Biochemist: The target is ADP-ribose pyrophosphatase from Actinomycetota, with this sequence: MPFIETVASREIYRNPWMVLREDDIRRPDGTDGIYAVVDKPTYALVIPYDGERFRLVEQFRYPLAARRWEFPQGTAPDLTDLEPSALAERELREETGLRATSFEALGLLDVAPGMSSQRGWVFLATGISEGRADREHEEQDMRSAWFPRTDVEQMMRDAVITDAQSVAAYALFLLRGL

The starting minibinder is: GQEPEELQTPQGRQLQANARAGIPFLQRAVAYTERMLRRMRKEGADPDSIEGAEMLLEHAQERIADARQ

A model of the two together, with the target as the first chain:
Amino acid sequence: MPFIETVASREIYRNPWMVLREDDIRRPDGTDGIYAVVDKPTYALVIPYDGERFRLVEQFRYPLAARRWEFPQGTAPDLTDLEPSALAERELREETGLRATSFEALGLLDVAPGMSSQRGWVFLATGISEGRADREHEEQDMRSAWFPRTDVEQMMRDAVITDAQSVAAYALFLLRGL
Amino acid sequence: GQEPEELQTPQGRQLQANARAGIPFLQRAVAYTERMLRRMRKEGADPDSIEGAEMLLEHAQERIADARQ
């Protein structure tokens, strides 16, 4: 029996990228409550690494009304059966044009577990080669560039990189001792 | 651009305040990147590294300018 039981669940809103639901719940002490949850597809974040440098992307983040430097990352809402490593390869190619011979899973992160069921895979991509980017319409304003490790760390120190998933992914990279 | 009305909401005011609070961090990024670019140009660093640093400088300067509006 789960610690908090779902008594009923109702869909409040849906679009191609998310479902907002509100659940009636029962706590272990028998009291009732509600919980709003956003369901989103699993995403992949890729750390493109050539042994000395990382490839980052800069894009406009509409909810923040600002541009941000981040590791390449995304979802494929229309391809929910895609294996996480195949999603990572797709995101890397579409956002940077890069190809990689290896995609190593570094971990699976909870994105915002107080409000969303979404989790995100983190992959290290190595064996990098250049190719043409296949950016979609909303990615047309994206730029990408290579940064040495010390610059990436300084960008995090100086709040140029503030994407929580990118910072967490970099921590997983550091734990590998590379 | 958004209408001024959105800046009068609690969420809009918080976004603006957070942006302004970030200016000291971004000023350090500008200073760091300017030093890095001077070194790279003097030492003849590869074009990709210079391009990345130039994008970083532009990014930080634009964020500071936007935060001051």
């Amino acid at each position: 029996m789960p610690f908090i039981e779902t008594v009923a669940s109702r869909e409040i809103y849906r679009n191609p990228w998310m479902v907002l639901r509100e659940d009636d719940i029962r706590r272990p002490d028998g009291t009732d409550g509600i919980y709003a949850v956003v369901d989103k597809p699993t995403y992949a974040l890729v750390i493109p690494y050539d042994g000395e440098r990382f490839r980052l992307v800069e894009q406009f983040r509409y909810p923040l009304a600002a541009r941000r430097w981040e590791f390449p990352q995304g979802t494929a809402p229309d391809l929910t059966d895609l294996e996480p490593s195949a999603l990572a390869e797709r995101e890397l190619r579409e956002e940077t044009g890069l190809r990689a011979t290896s995609f190593e899973a570094l971990g699976l992160l909870d994105v915002a577990p107080g409000m969303s069921s979404q989790r995100g895979w983190v992959f290290l991509a190595t064996g990098i080669s250049e190719g043409r980017a296949d950016r979609e319409h909303e990615e047309q304003d994206m730029r990408s560039a290579w940064f040495p490790r010390t610059d990436v760390e300084q960008m995090m120190r100086d709040a140029v990189i503030t994407d929580a998933q990118s910072v967490a992914a970099y921590a997983l990279f550091l734990l590998r001792g590379l | 651009g958004q209408e001024p009305e959105e800046l009068q909401t609690p969420q809009g005011r918080q976004l603006q305040a957070n942006a302004r609070a970030g200016i000291p961090f971004l000023q350090r990024a500008v200073a760091y990147t300017e030093r890095m670019l001077r070194r790279m140009r003097k030492e003849g660093a590869d074009p990709d590294s210079i391009e990345g640093a130039e994008m970083l400088l532009e990014h930080a300067q634009e964020r500071i300018a936007d935060a001051r509006q």

Structural biologist: All the structures and binding effects here are computed, and only experiments could confirm them.

Biochemist: The first step combines p.Ser49Thr, p.Met55Phe and p.Arg63Leu, all in the binder's third helix. What happens?

Structural biologist: The variant is predicted to bind worse, so the start remains the working design. Originally, binder Ser49 grazes target Arg53, Met55 rests against target Trp69 and Arg143, and Arg63 hydrogen-bonds to the target backbone at Ala159 and Val160. Leucine's side chain cannot make such bonds, but the variant cannot be placed reliably on the target, so its contacts don't reveal which substitution is responsible.

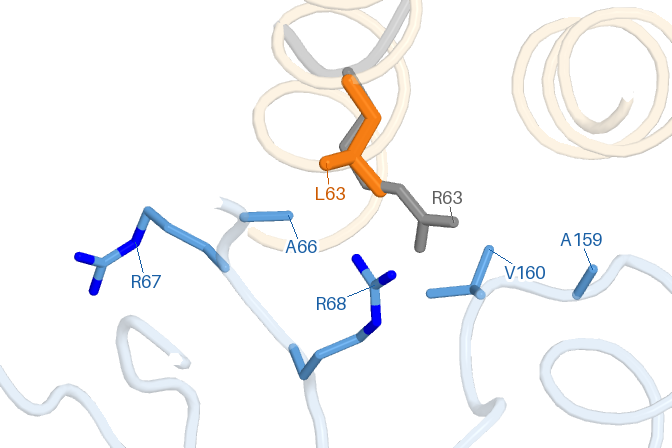
The p.Arg63Leu site with target Ala66, Arg67, Arg68, Ala159 and Val160, showing the old side chain in gray, the new one in orange and target residues in blue. Each close-up shows one of several predicted models, with close polar atoms joined by dashes; only those that persist from model to model count as bonds in the text.

Biochemist: What does p.Ser49Ile do by itself?

Structural biologist: It is predicted to bind far better, and it enters the working design. Where serine only brushes target Arg53, isoleucine nestles against Arg53, Trp146, Phe147 and Pro148. Its branched hydrocarbon probably covers this largely nonpolar patch as a small polar residue cannot. Next door, binder Asp48 also gains a salt bridge to target Arg53 and contact with Trp146, suggesting that this whole end of the helix settles more closely.

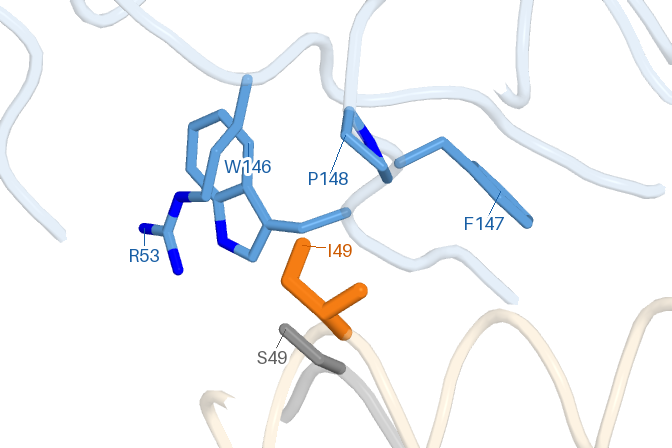
The p.Ser49Ile site with target Arg53, Trp146, Phe147 and Pro148.

Biochemist: And p.Met55Leu, further along that helix?

Structural biologist: Predicted binding is about the same, so methionine stays. In the working design it leans on target Trp69, while leucine reaches both Trp69 and Arg143. These similarly sized hydrophobic side chains seem to cover the tryptophan about equally well.

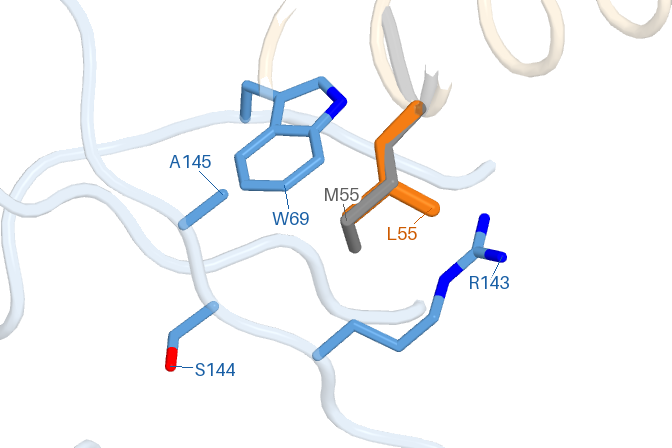
The p.Met55Leu site with target Trp69, Arg143, Ser144 and Ala145.

Biochemist: How about p.Met36Lys, in the second helix?

Structural biologist: This variant is predicted to bind better and becomes the working design. Binder Met36 has no lasting contact with the target at this stage. Lysine lies against target Asp151, forms a salt bridge with it and hydrogen-bonds to Thr150. The likely benefit is that a flexible chain with a positive tip suits this polar, acidic spot on a target helix.

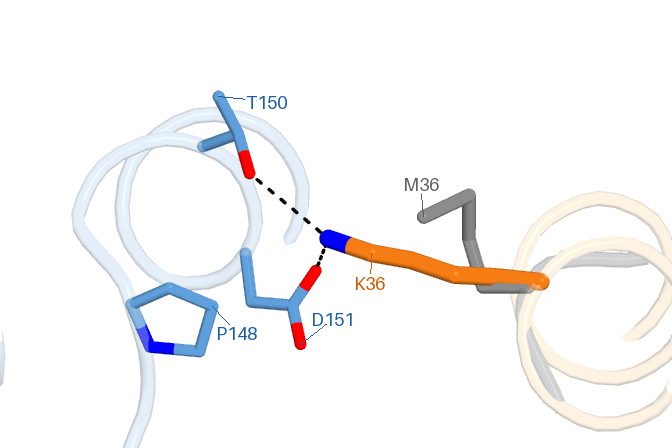
The p.Met36Lys site with target Pro148, Thr150 and Asp151.

Biochemist: What comes of p.Lys36Met, p.His59Asp and p.Arg63Lys together?

Structural biologist: That combination is predicted to bind far worse and is set aside. Returning to methionine removes the links to target Thr150 and Asp151. Binder His59, in the third helix, hydrogen-bonds to target Glu58 and fits against Arg67, Arg68 and Trp69; aspartate loses all that and puts a negative charge beside the glutamate. Binder Lys63 bonds to the backbone of target Arg67 in place of Ala159 and Val160. Each change could hurt, and this step cannot apportion the loss.

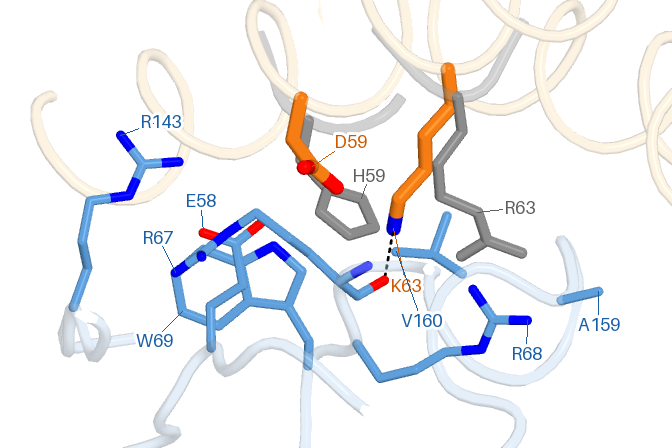
The p.His59Asp and p.Arg63Lys sites with target Glu58, Arg67, Arg68, Trp69, Arg143, Ala159 and Val160.

Biochemist: How does p.Met55Leu fare now that the binder carries Lys36?

Structural biologist: Again there is little difference in predicted binding, and Met55 is retained. Here methionine touches target Trp69, Arg143 and Ala145, whereas leucine meets only Trp69. The outer contacts vary between the two comparisons without moving the outcome, which suggests that they matter less than the shared one with tryptophan.

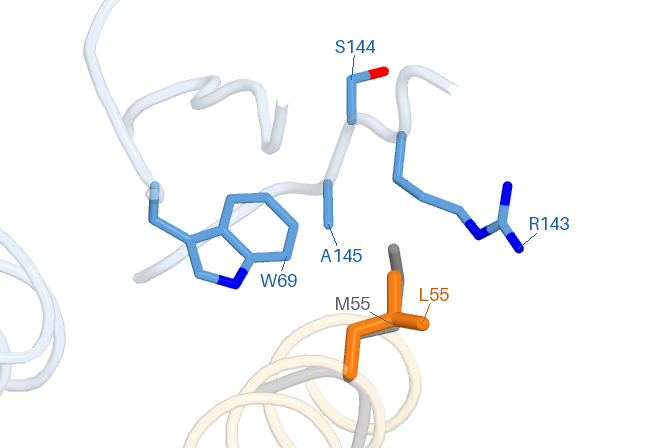
The p.Met55Leu site with target Trp69, Arg143, Ser144 and Ala145.

Biochemist: The next step has p.Arg28Glu in the second helix, p.Asp46Asn in a loop and p.Leu56Arg in the third helix. What is the result?

Structural biologist: It is predicted to bind far worse, so none is kept. Binder Arg28 pairs with target Asp158, and binder Asp46 with target Arg53; their replacements give up those salt bridges and hardly reach the same partners. Binder Leu56 sits on hydrophobic target Met155 and Val160. Arginine there lies along Gln154 and Met155 and forms salt bridges with Asp151 and Asp158, but leaves Val160. Binder Asp48, Ile49 and Arg63 also lose some packing. The new charge pairs apparently cannot make up for the combined losses, though no single substitution can be blamed.

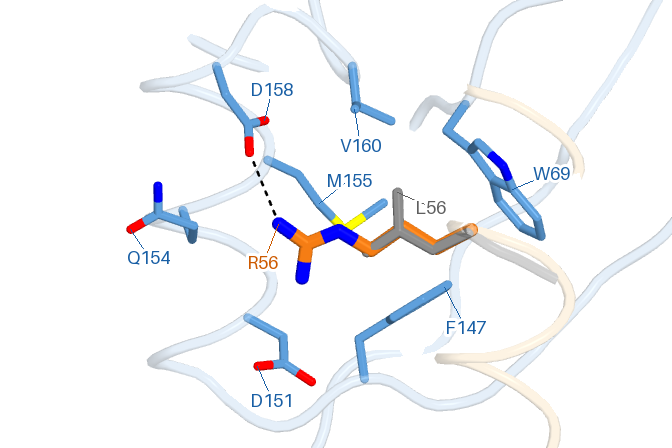
The p.Leu56Arg site with target Trp69, Phe147, Asp151, Gln154, Met155, Asp158 and Val160.

Biochemist: What about p.Arg63Met alone?

Structural biologist: With methionine, the design is predicted to bind far worse, and arginine stays. Binder Arg63 lies against target Arg68, despite their shared positive charge, and hydrogen-bonds to the backbone of the target loop at Ala159 and Val160. Methionine removes the repulsion but only skims Arg68 and Ala159. I infer that the backbone bonds are worth more than the nearby like charge costs.

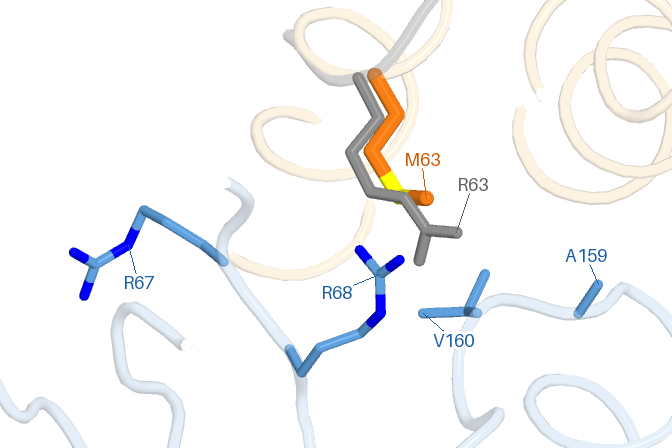
The p.Arg63Met site with target Arg67, Arg68, Ala159 and Val160.

Biochemist: And an aromatic residue there, p.Arg63Trp?

Structural biologist: It too is predicted to bind far worse and is dropped. Tryptophan does make close contact with target Arg68 and Val160, but it lacks arginine's hydrogen bonds to the loop. Filling the space seems insufficient without donors placed to meet the backbone carbonyls.

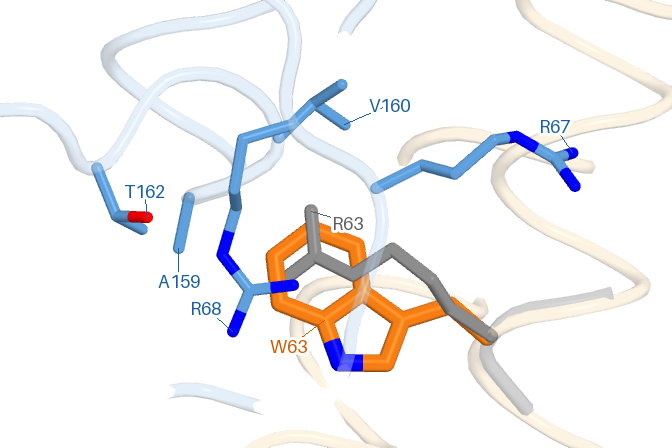
The p.Arg63Trp site with target Arg67, Arg68, Ala159, Val160 and Thr162.

Biochemist: What is the effect of p.Gly52Phe, also in the third helix?

Structural biologist: The prediction is that it binds far worse, so glycine remains. Binder Gly52 sits in light contact with the target strand at Ala145, Trp146 and Phe147. The variant has no dependable bound arrangement from which to read new contacts. A plausible explanation is that glycine lets the helix approach the strand closely, leaving no room for a phenyl ring.

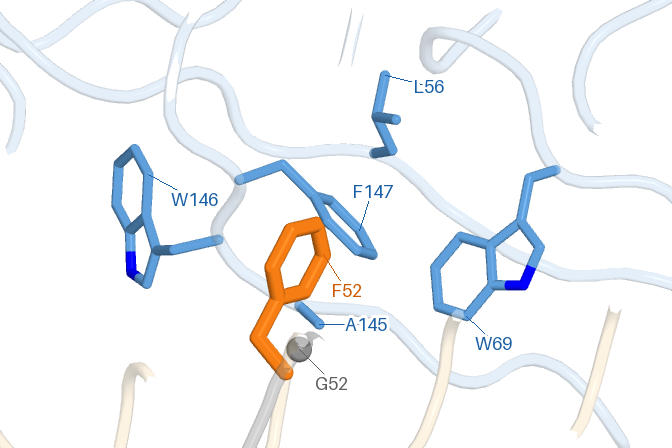
The p.Gly52Phe variant laid onto the earlier design's pose, with target Leu56, Trp69, Ala145, Trp146 and Phe147.

Biochemist: Suppose the step combines p.Tyr32Leu, p.Lys36Ser and p.Asp48Met?

Structural biologist: Then the binder is predicted to bind far worse, and the working design stands. In the second helix, Leu32 preserves tyrosine's contact with target Gln154, but the short Ser36 loses lysine's hold on Thr150 and Asp151. In the third, Met48 still touches target Trp146 but cannot reproduce aspartate's salt bridge to Arg53. Lost charge pairing is a reasonable explanation, although the substitutions aren't separated here.

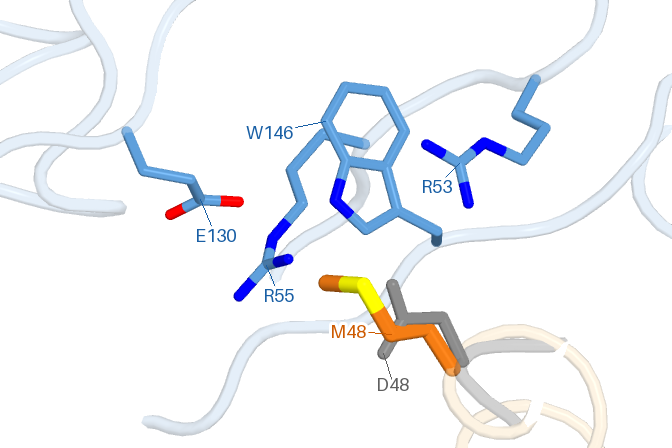
The p.Asp48Met site with target Arg53, Arg55, Glu130 and Trp146.

Biochemist: How does p.Arg63Lys do on its own?

Structural biologist: It is predicted to bind worse and isn't adopted, though the drop is smaller than with methionine or tryptophan. Lysine keeps a positive charge near target Arg68 while losing arginine's snug fit against it and the bonds to Ala159 and Val160. Its polar tip may be better tolerated here than those hydrophobic groups, but arginine's longer reach and broad guanidinium group appear to matter beyond charge.

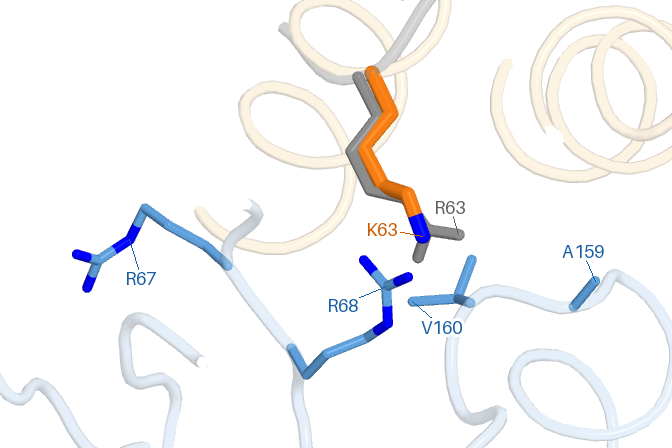
The p.Arg63Lys site with target Arg67, Arg68, Ala159 and Val160.

Biochemist: What happens with p.Ala53Met, in the same helix?

Structural biologist: Predicted binding is essentially unchanged, so alanine is kept. It only just reaches target Phe147, whereas methionine settles against Phe147 and Asp151. Meanwhile, binder Ile49 loses contact with that phenylalanine, and binder Met55 with target Ala145. The larger residue may simply trade existing packing for its own.

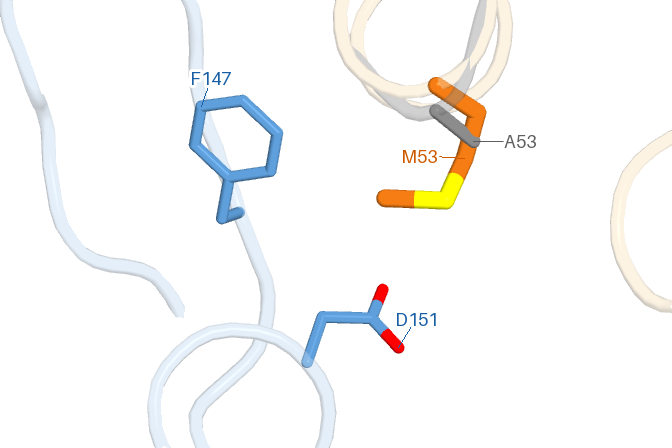
The p.Ala53Met site with target Phe147 and Asp151.

Biochemist: And p.Met55Glu?

Structural biologist: The glutamate variant is predicted to bind worse and is left behind. Methionine contacts target Trp69, Arg143 and Ala145; glutamate still meets Trp69 and makes a salt bridge with Arg143. Since leucine is tolerated here, the position seems to prefer a hydrophobic residue. Stripping water from a carboxylate beside the tryptophan may cost more than the salt bridge returns.

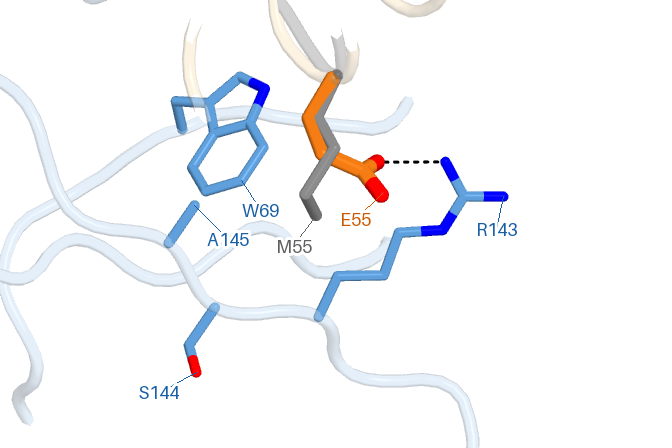
The p.Met55Glu site with target Trp69, Arg143, Ser144 and Ala145.

Biochemist: What about p.Gln2Leu near the amino terminus, with p.Gly22Gln in the second helix and p.Glu62Asp in the third?

Structural biologist: This variant is predicted to bind better, and all three substitutions are carried forward. None of the original residues contacts the target consistently. Now binder Gln22 rests on target Ala159, Leu2 brushes target Ala65, and Asp62 still has no steady partner. Binder Leu15 also gains contact with target Leu64, while Arg63 loses its packing against target Arg68. Glutamine could both add contact and favor the helix more than glycine does, but the gain can only be assigned to the group.

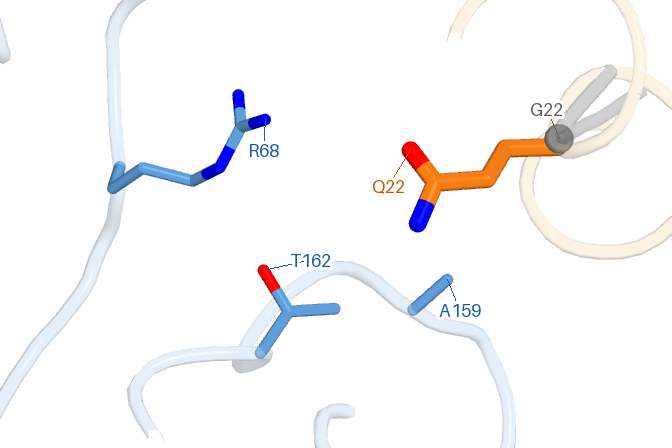
The p.Gly22Gln site with target Arg68, Ala159 and Thr162.

Biochemist: Which design ranks best overall?

Structural biologist: The one carrying p.Gln2Leu, p.Gly22Gln, p.Met36Lys, p.Ser49Ile and p.Glu62Asp. It is predicted to bind far better than the start, with a confidently modelled interface. Its sequence is: GLEPEELQTPQGRQLQANARAQIPFLQRAVAYTERKLRRMRKEGADPDIIEGAEMLLEHAQDRIADARQ

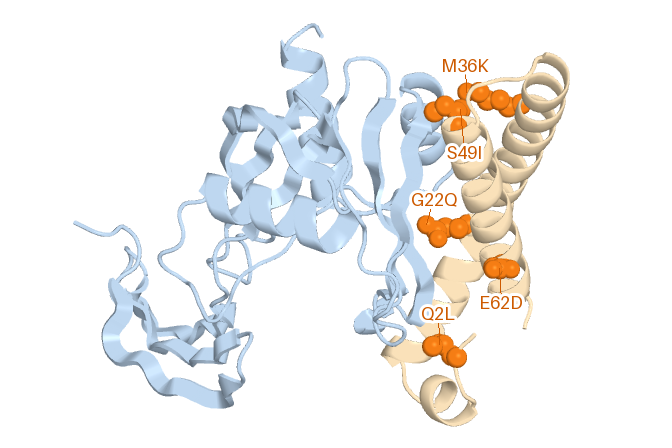
The whole final complex, with the target in pale blue, the binder in pale orange and the side chains that differ from the start as orange spheres.

Biochemist: So what does this target want from a binder?

Structural biologist: The predictions favor a hydrophobic face on the binder's third helix: isoleucine at 49 against target Trp146, Phe147 and Pro148, and methionine or leucine at 55 against target Trp69, with glycine kept at 52. They also favor arginine at 63 to bond with the target backbone around Ala159, and lysine at 36 for target Thr150 and Asp151. Single substitutions support each of these choices.

The evidence is less direct for residues changed only in combinations. There the models favor binder Leu56 on target Met155 and Val160, His59 beside target Glu58, Arg28 opposite target Asp158, and Asp46 and Asp48 around target Arg53, with Tyr32 and Gln22 extending the second helix's contact.

The predictions argue against a bulky ring at binder position 52, a hydrophobic residue or even lysine at 63, and a negative charge at 55; more tentatively, they disfavor arginine at 56 and aspartate at 59. An added contact or salt bridge seems to help most when it leaves the existing fit intact.